# Designing a nanobody against a bacterial thiamine-binding domain

How do you grip a surface covered in groups that are already comfortable in water? This site, on a bacterial thiamine-binding protein domain-containing protein, was mostly helical and rich in acids and amides, with few hydrophobic side chains. A binder had to replace whatever water it displaced with something at least as good.

The structures here were modelled, so every effect on binding is a prediction and none was measured.

Target: MNVMVDLCIVPLGEGTSLSKYIAECTRILRGNGLKTTLHGFGTIIEGDWDEVFDSIKQCHLALHNELGVERITTTIKLGTRTDKAQSAEDKVNAVERLLSKP

Starting nanobody: QVQLVESGGGLVQAGGSLRLSCAASGFTISGYFMHWYRQAPGKEREWVAAINGRTGRTHYADSVKGRFTISRDNAKNTVYLQMNSLKPEDTAVYYCNVWVLGRSVPEGRYWGQGTQVTVSA

Modelled complex:
Amino acid sequence: MNVMVDLCIVPLGEGTSLSKYIAECTRILRGNGLKTTLHGFGTIIEGDWDEVFDSIKQCHLALHNELGVERITTTIKLGTRTDKAQSAEDKVNAVERLLSKP
Amino acid sequence: QVQLVESGGGLVQAGGSLRLSCAASGFTISGYFMHWYRQAPGKEREWVAAINGRTGRTHYADSVKGRFTISRDNAKNTVYLQMNSLKPEDTAVYYCNVWVLGRSVPEGRYWGQGTQVTVSA
């Protein structure tokens, strides 16, 4: 089953610069072959349900065990659908097509 | 104890082929993501390919698509990287890597010692 996830991983107590943690997570997600799109409030991840969630767990393990993060709060917004295939890009295109109607 | 042992590296001319092996012990590869990474001198370690040990689904870095094939043999607990059409830019130490998830062993990312691949012009 394919899933679309908007992922926000927040290391707590690590100061104001989180870019190194996001970069490590992005390397893990992309290294597992997942389609990833960084945006201002998170990362869009698309792929097989089991692979996406295993990869999110790997991100937590890497931050805790390799980068020394003690506490992480993660917010996940996810969607699935069974009536047709749809990507995050398809959702944007569908809205923009409606906006272009007279 | 989780252990990964790479083999099959060597010197090869550009355009040639090599097959790398990663023998795993201390866990069963069918339950995990298995990876190949490489590190050229003076560069950061870079991801090359992945295989889902459960499903057999494969993924590749753009720089190796169409030339490299990752595969597995669950009976031998071994992962392979078939490298074809090799280029001097493929010269690196190649590492096998696994993400172990579960309660029966310490969870985390484990690395092998690496095997050297040298591609001469």

Numbering runs sequentially along each chain, not by an antibody scheme. All swaps were in the nanobody, and each step was compared with the baseline, the best design up to then.

## Step 1: F33K/H35N/W99N

In CDR1, Phe33 lay against target Asn32 and Glu51, and His35 hydrogen-bonded to that asparagine. CDR3's Trp99 covered target Ile28, Gln58, Leu61 and Ala62, with a hydrogen bond to Gln58. Computed binding fell sharply, and the complex could not be modelled reliably. Losing three rings at once probably removed too much packing.

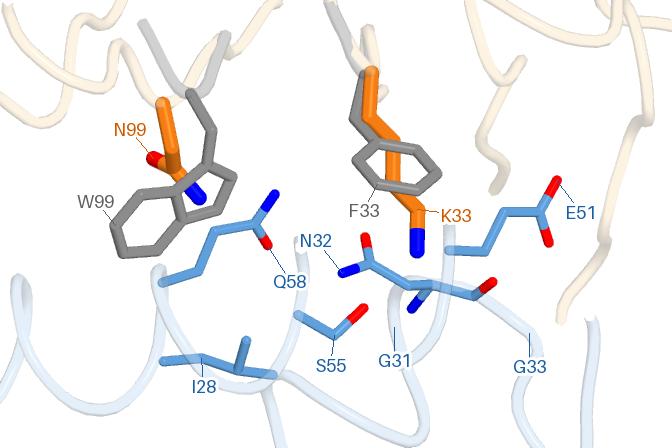
W99N and F33K overlaid on the earlier pose near target Ile28, Asn32, Glu51 and Gln58, with old side chains gray, new ones orange and target residues blue. Only one of the repeated predictions is pictured each time, with dashes for its possible hydrogen bonds; a bond that most other predictions lack is treated as absent in the text.

## Step 2: H35K

His35 both touched and hydrogen-bonded to target Asn32. With lysine, computed binding held about level, and histidine stayed. Lys35 kept the hydrogen bond, suggesting that a donor mattered more than the ring.

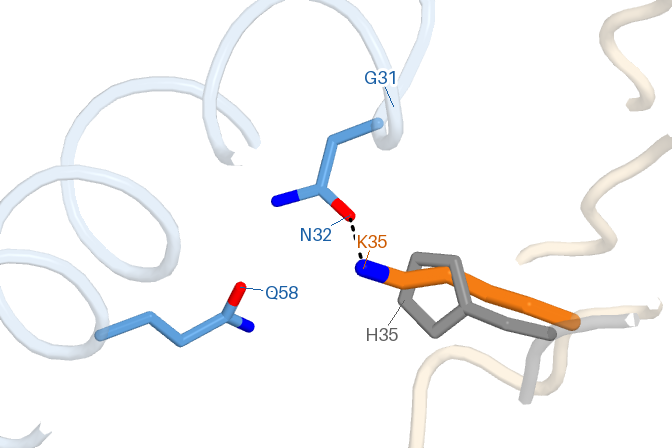
H35K beside target Gly31, Asn32 and Gln58.

## Step 3: Y32L/G108Q

CDR1's Tyr32 had no lasting target contact, while CDR3's Gly108 grazed target Leu61. Computed binding went up, and both swaps entered the baseline. Neither new residue made steady contact, although the nanobody's Arg109 gained packing against target Glu66. The contacts offered little explanation.

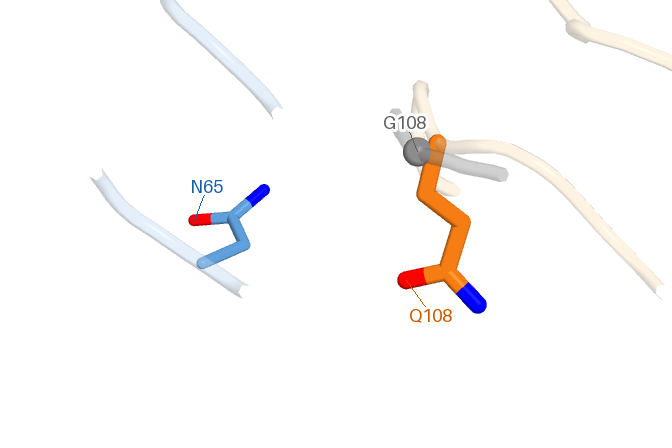
G108Q near target Asn65.

## Step 4: W99F

Trp99 spanned the target's Ile28, Leu61 and Ala62 patch and hydrogen-bonded to its Gln58. The swap sent computed binding up by a large margin and was carried forward. Phe99 retained packing with Gln58, Leu61 and Ala62, giving up Ile28 and the hydrogen bond. Perhaps the smaller ring simply sat more comfortably against the helix.

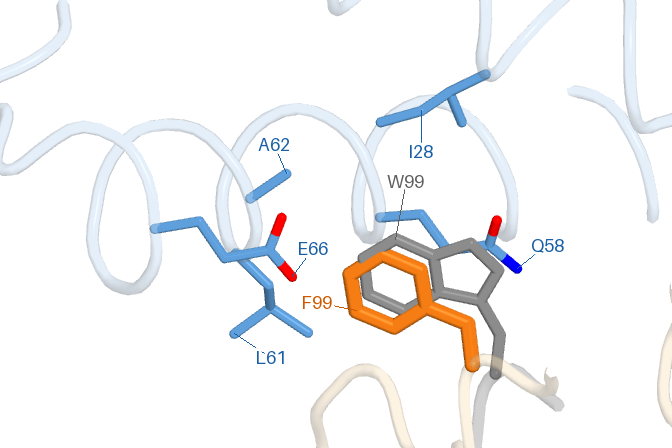
W99F among target Ile28, Gln58, Leu61 and Ala62.

## Step 5: L101F

Leu101, in CDR3, rested on target Asp54, Lys57 and Gln58. Computed binding dropped steeply, so leucine remained. Phe101 kept those neighbors and added target Leu61, while the nanobody's His35 lost packing with target Gly31. The bulkier ring may have nudged the interface out of register.

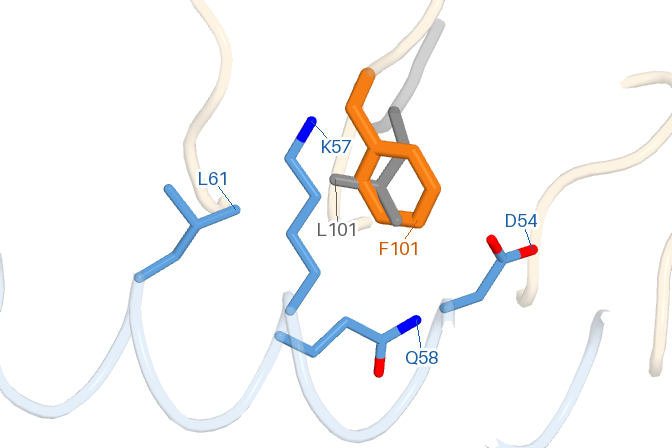
L101F against target Asp54, Lys57, Gln58 and Leu61.

## Step 6: N52K

CDR2's Asn52 hydrogen-bonded to target Glu51. Computed binding hardly moved, and the baseline stood. Lys52 formed a salt bridge to the same glutamate, but the nanobody's Arg57 already paired with it, so another positive charge may have added little.

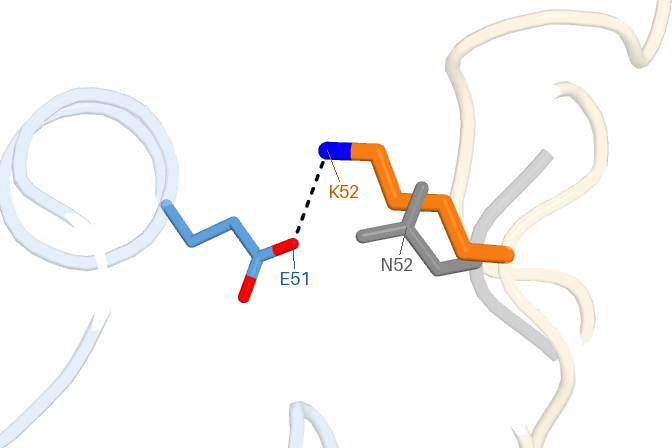
N52K next to target Glu51.

## Step 7: N52S/F99Y/E107P

Asn52 bonded to target Glu51, Phe99 lay on target Gln58, Leu61 and Ala62, and CDR3's Glu107 formed a salt bridge with target Lys57. Computed binding rose, and all three swaps joined the baseline.

Ser52 preserved the Glu51 bond. Tyr99 kept the ring packing and added hydrogen bonds to target Asn65 and the Leu61 backbone. Pro107 traded the salt bridge for packing on Leu61 and a backbone bond to Asn65. The nanobody's Arg54 also gained a salt bridge to target Asp54. Any of these could have helped.

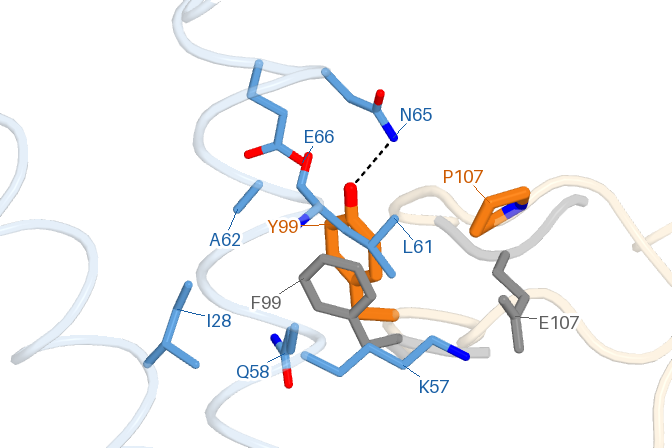
F99Y and E107P around target Lys57, Gln58, Leu61 and Asn65.

## Step 8: P107R/R109H

Pro107 touched target Leu61 and Asn65, while Arg109 bridged target Glu24 and Glu66. Down went computed binding, by a long way, and the pair was dropped. Arg107 still reached Leu61 but lost the Asn65 bond. His109 made only hydrogen bonds to the glutamates, and a mostly neutral histidine was probably a poor substitute for arginine's charge.

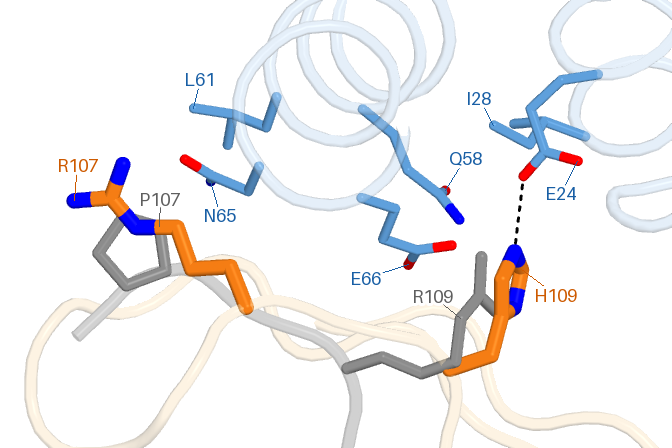
P107R and R109H near target Glu24, Leu61, Asn65 and Glu66.

## Step 9: F33L/T55I

Phe33 sat against target Asn32 and Glu51. CDR2's Thr55 touched target Asp48 and hydrogen-bonded to Glu51. Computed binding went far down, leaving no dependable model and the baseline unchanged. Losing either the flat ring or the hydroxyl beside an acid could have been responsible.

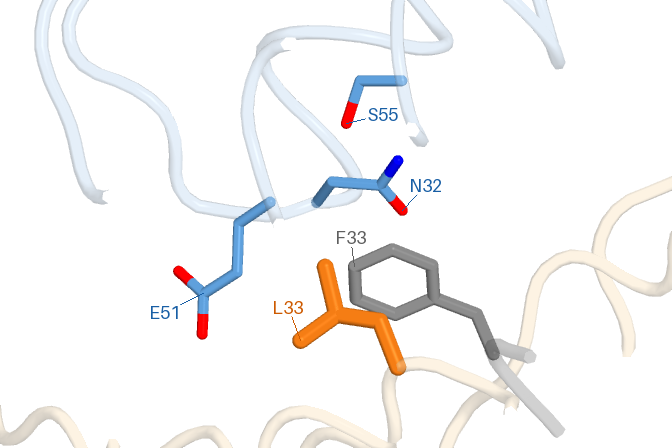
F33L near target Asn32, Glu51 and Ser55.

## Step 10: L101N

Leu101 lay across target Asp54, Lys57 and Gln58, its backbone hydrogen-bonded to Lys57. Asparagine lowered computed binding and was not kept. Only packing with Lys57 survived. Leucine probably suited these polar residues because it covered the hydrocarbon parts of their side chains.

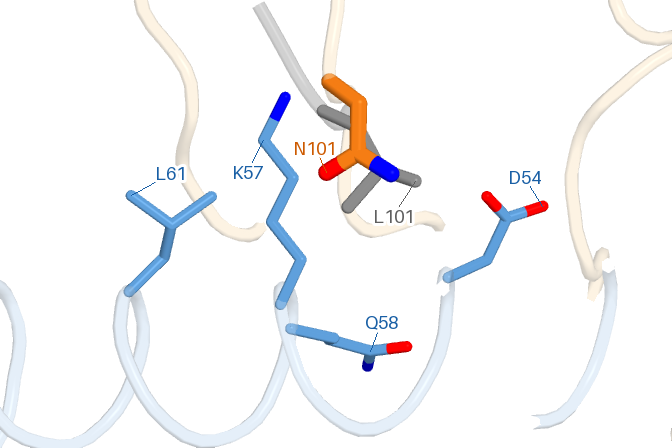
L101N beside target Asp54, Lys57 and Gln58.

## Step 11: S52T/R54I

Ser52 hydrogen-bonded to target Glu51, and CDR2's Arg54 formed salt bridges with target Asp50 and Asp54. A large fall in computed binding ruled out the pair. Thr52 retained its bond, whereas Ile54 lay against target Asp50 and Glu51 with no charge to offer. The missing salt bridges were the likelier cause, though this was not isolated.

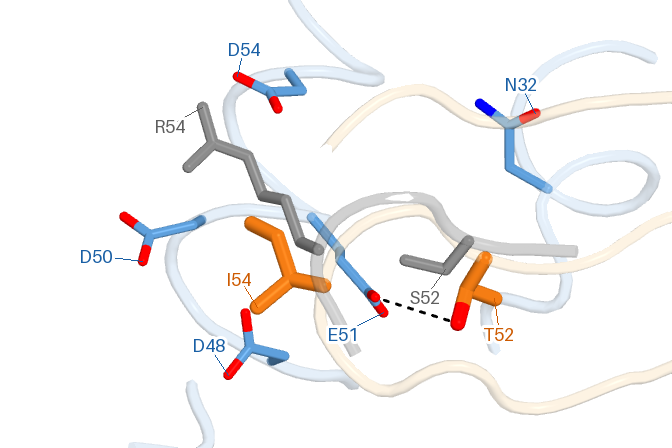
S52T and R54I near target Asp50, Glu51 and Asp54.

## Step 12: R54S/L101F/R109Y

Arg54 paired with target Asp50 and Asp54, Arg109 paired with target Glu24 and Glu66, and Leu101 covered target Asp54, Lys57 and Gln58. Computed binding sank heavily, and nothing was retained. Ser54 and Tyr109 offered hydrogen bonds in place of salt bridges, and Phe101 touched target Lys57 and Leu61. Since L101F had been costly alone, the lost charges could not take all the blame.

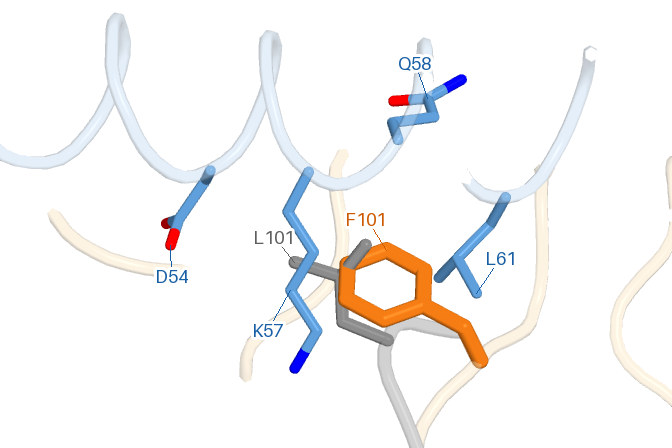
L101F with target Asp54, Lys57, Gln58 and Leu61.

## Step 13: A50L/R57S

In CDR2, Ala50 only brushed target Gly31. Arg57 bonded to the backbone of target Asn32 and Gly33 and formed a salt bridge with Glu51. Computed binding declined, so the baseline held. Leu50 reached Asn32, but Ser57 scarcely met Glu51, and the nanobody's Arg54 lost its Asp50 bridge. The new packing apparently could not replace that polar network.

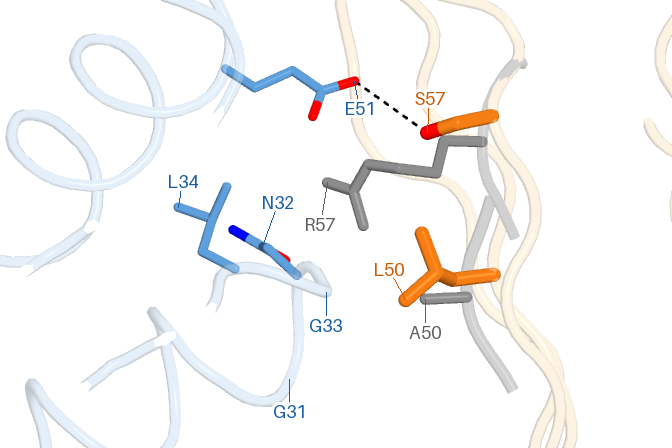
A50L and R57S near target Gly31, Asn32, Gly33 and Glu51.

## Step 14: G31K/F33Y

The nanobody's Gly31, in CDR1, skimmed target Asp54, and Phe33 rested on target Asn32 and Glu51. This pair cut computed binding severely and was discarded. No trustworthy pose emerged, so crowding by the lysine or the added hydroxyl remained a guess.

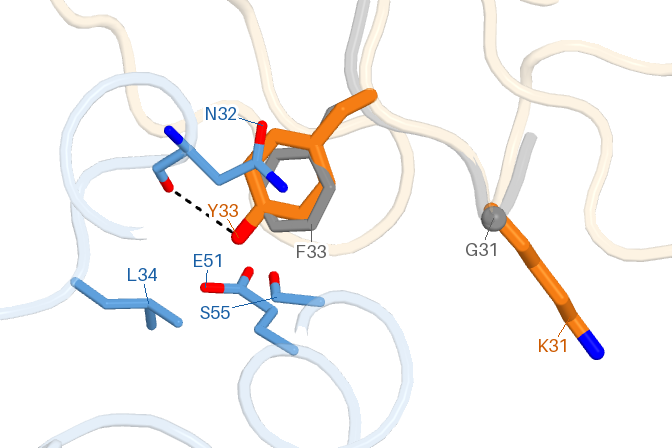
G31K and F33Y near target Asn32, Leu34, Glu51 and Ser55.

## Step 15: R57M/L101I/R109V

Arg57 held the target's Asn32–Gly33 backbone and Glu51, Leu101 covered target Asp54, Lys57 and Gln58, and Arg109 bridged target Glu24 and Glu66. Computed binding ended far below the baseline, which stayed. Met57 lay against target Asp48 and Glu51, Ile101 touched only target Leu61, and Val109 managed just a backbone bond to Glu66. Leaving those acids without their cations probably hurt.

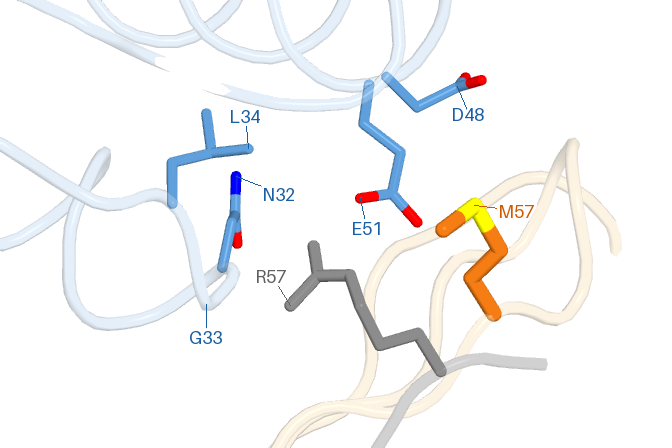
R57M beside target Asn32, Gly33, Asp48 and Glu51.

## Step 16: H35T/Y99L

His35 bonded to target Asn32, while Tyr99 combined packing and hydrogen bonds along the target helix from Gln58 to Asn65. Computed binding plunged, and neither swap was kept. The nanobody shifted, with Thr35 bonding to the target's Gly31 backbone and Leu99 touching only target Ile28. The shorter side chains seemingly could not hold the earlier position.

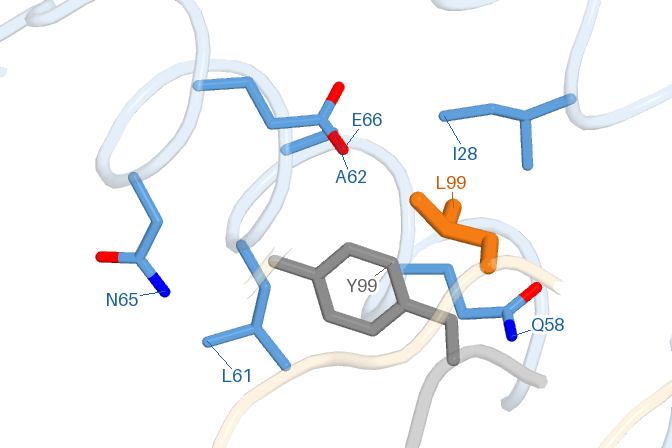
Y99L near target Ile28, Gln58, Leu61 and Asn65.

## Step 17: R57D/L101H

Arg57 tied the target's Asn32–Gly33 backbone to its Glu51, and Leu101 lay over target Asp54, Lys57 and Gln58. The result was a steep drop in computed binding, with no reliable pose and no change of baseline. Glu51 may have repelled the new aspartate, and histidine may have repeated the earlier troubles with bulk or polarity at 101.

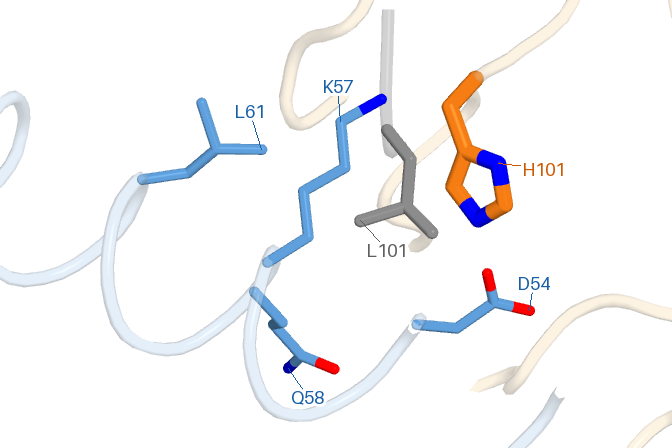
L101H near target Asp54, Lys57, Gln58 and Leu61.

## Step 18: P107T

Pro107 leaned on target Leu61, with its backbone bonded to target Asn65. Threonine brought computed binding down, so proline stayed. The Asn65 bond survived, but the Leu61 packing vanished, as did Leu101's packing with target Lys57. Proline probably supplied both a nonpolar contact and a stiffer loop.

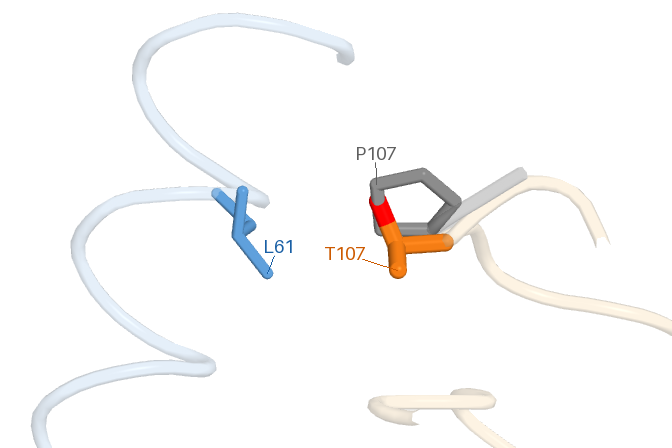
P107T beside target Leu61.

## What the target wants

The best design came from step 7 and carried Y32L/N52S/W99Y/E107P/G108Q. Its computed binding was far above the start's, and its interface was modelled confidently.

Final nanobody: QVQLVESGGGLVQAGGSLRLSCAASGFTISGLFMHWYRQAPGKEREWVAAISGRTGRTHYADSVKGRFTISRDNAKNTVYLQMNSLKPEDTAVYYCNVYVLGRSVPPQRYWGQGTQVTVSA

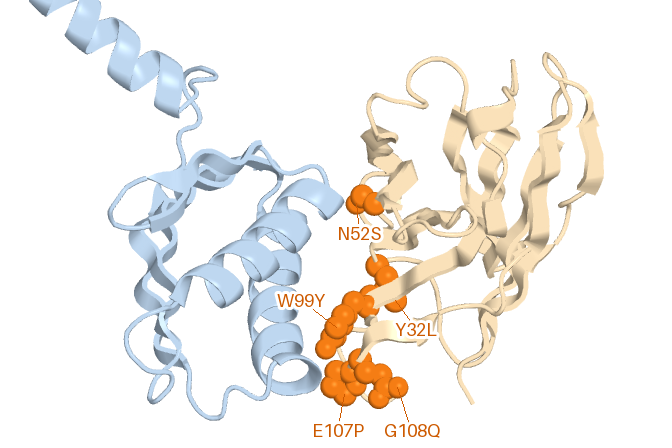
The final complex, with the target pale blue, the nanobody pale orange and side chains that differ from the start as orange spheres.

The predictions favored a compact CDR3 patch on the target helix: a six-membered aromatic ring at 99 over Leu61 and Ala62, leucine at 101 over Asp54, Lys57 and Gln58, and proline at 107 against Leu61. Single swaps supported each choice, although tyrosine's edge over phenylalanine at 99 was never isolated.

Around that patch, they favored nanobody arginines facing target acids: Arg54 at Asp50 and Asp54, Arg57 at Glu51 and the nearby loop backbone, and Arg109 at Glu24 and Glu66. Phe33 and Thr55 also looked worth keeping, but all five were changed only alongside other residues. Nanobody positions 35 and 52 tolerated more than one hydrogen-bond donor for target Asn32 and Glu51, respectively.

The predictions argued against tryptophan at 99, a ring or polar group at 101, and neutral or acidic replacements for those arginines. Extra charge or extra contacts alone did not guarantee better computed binding.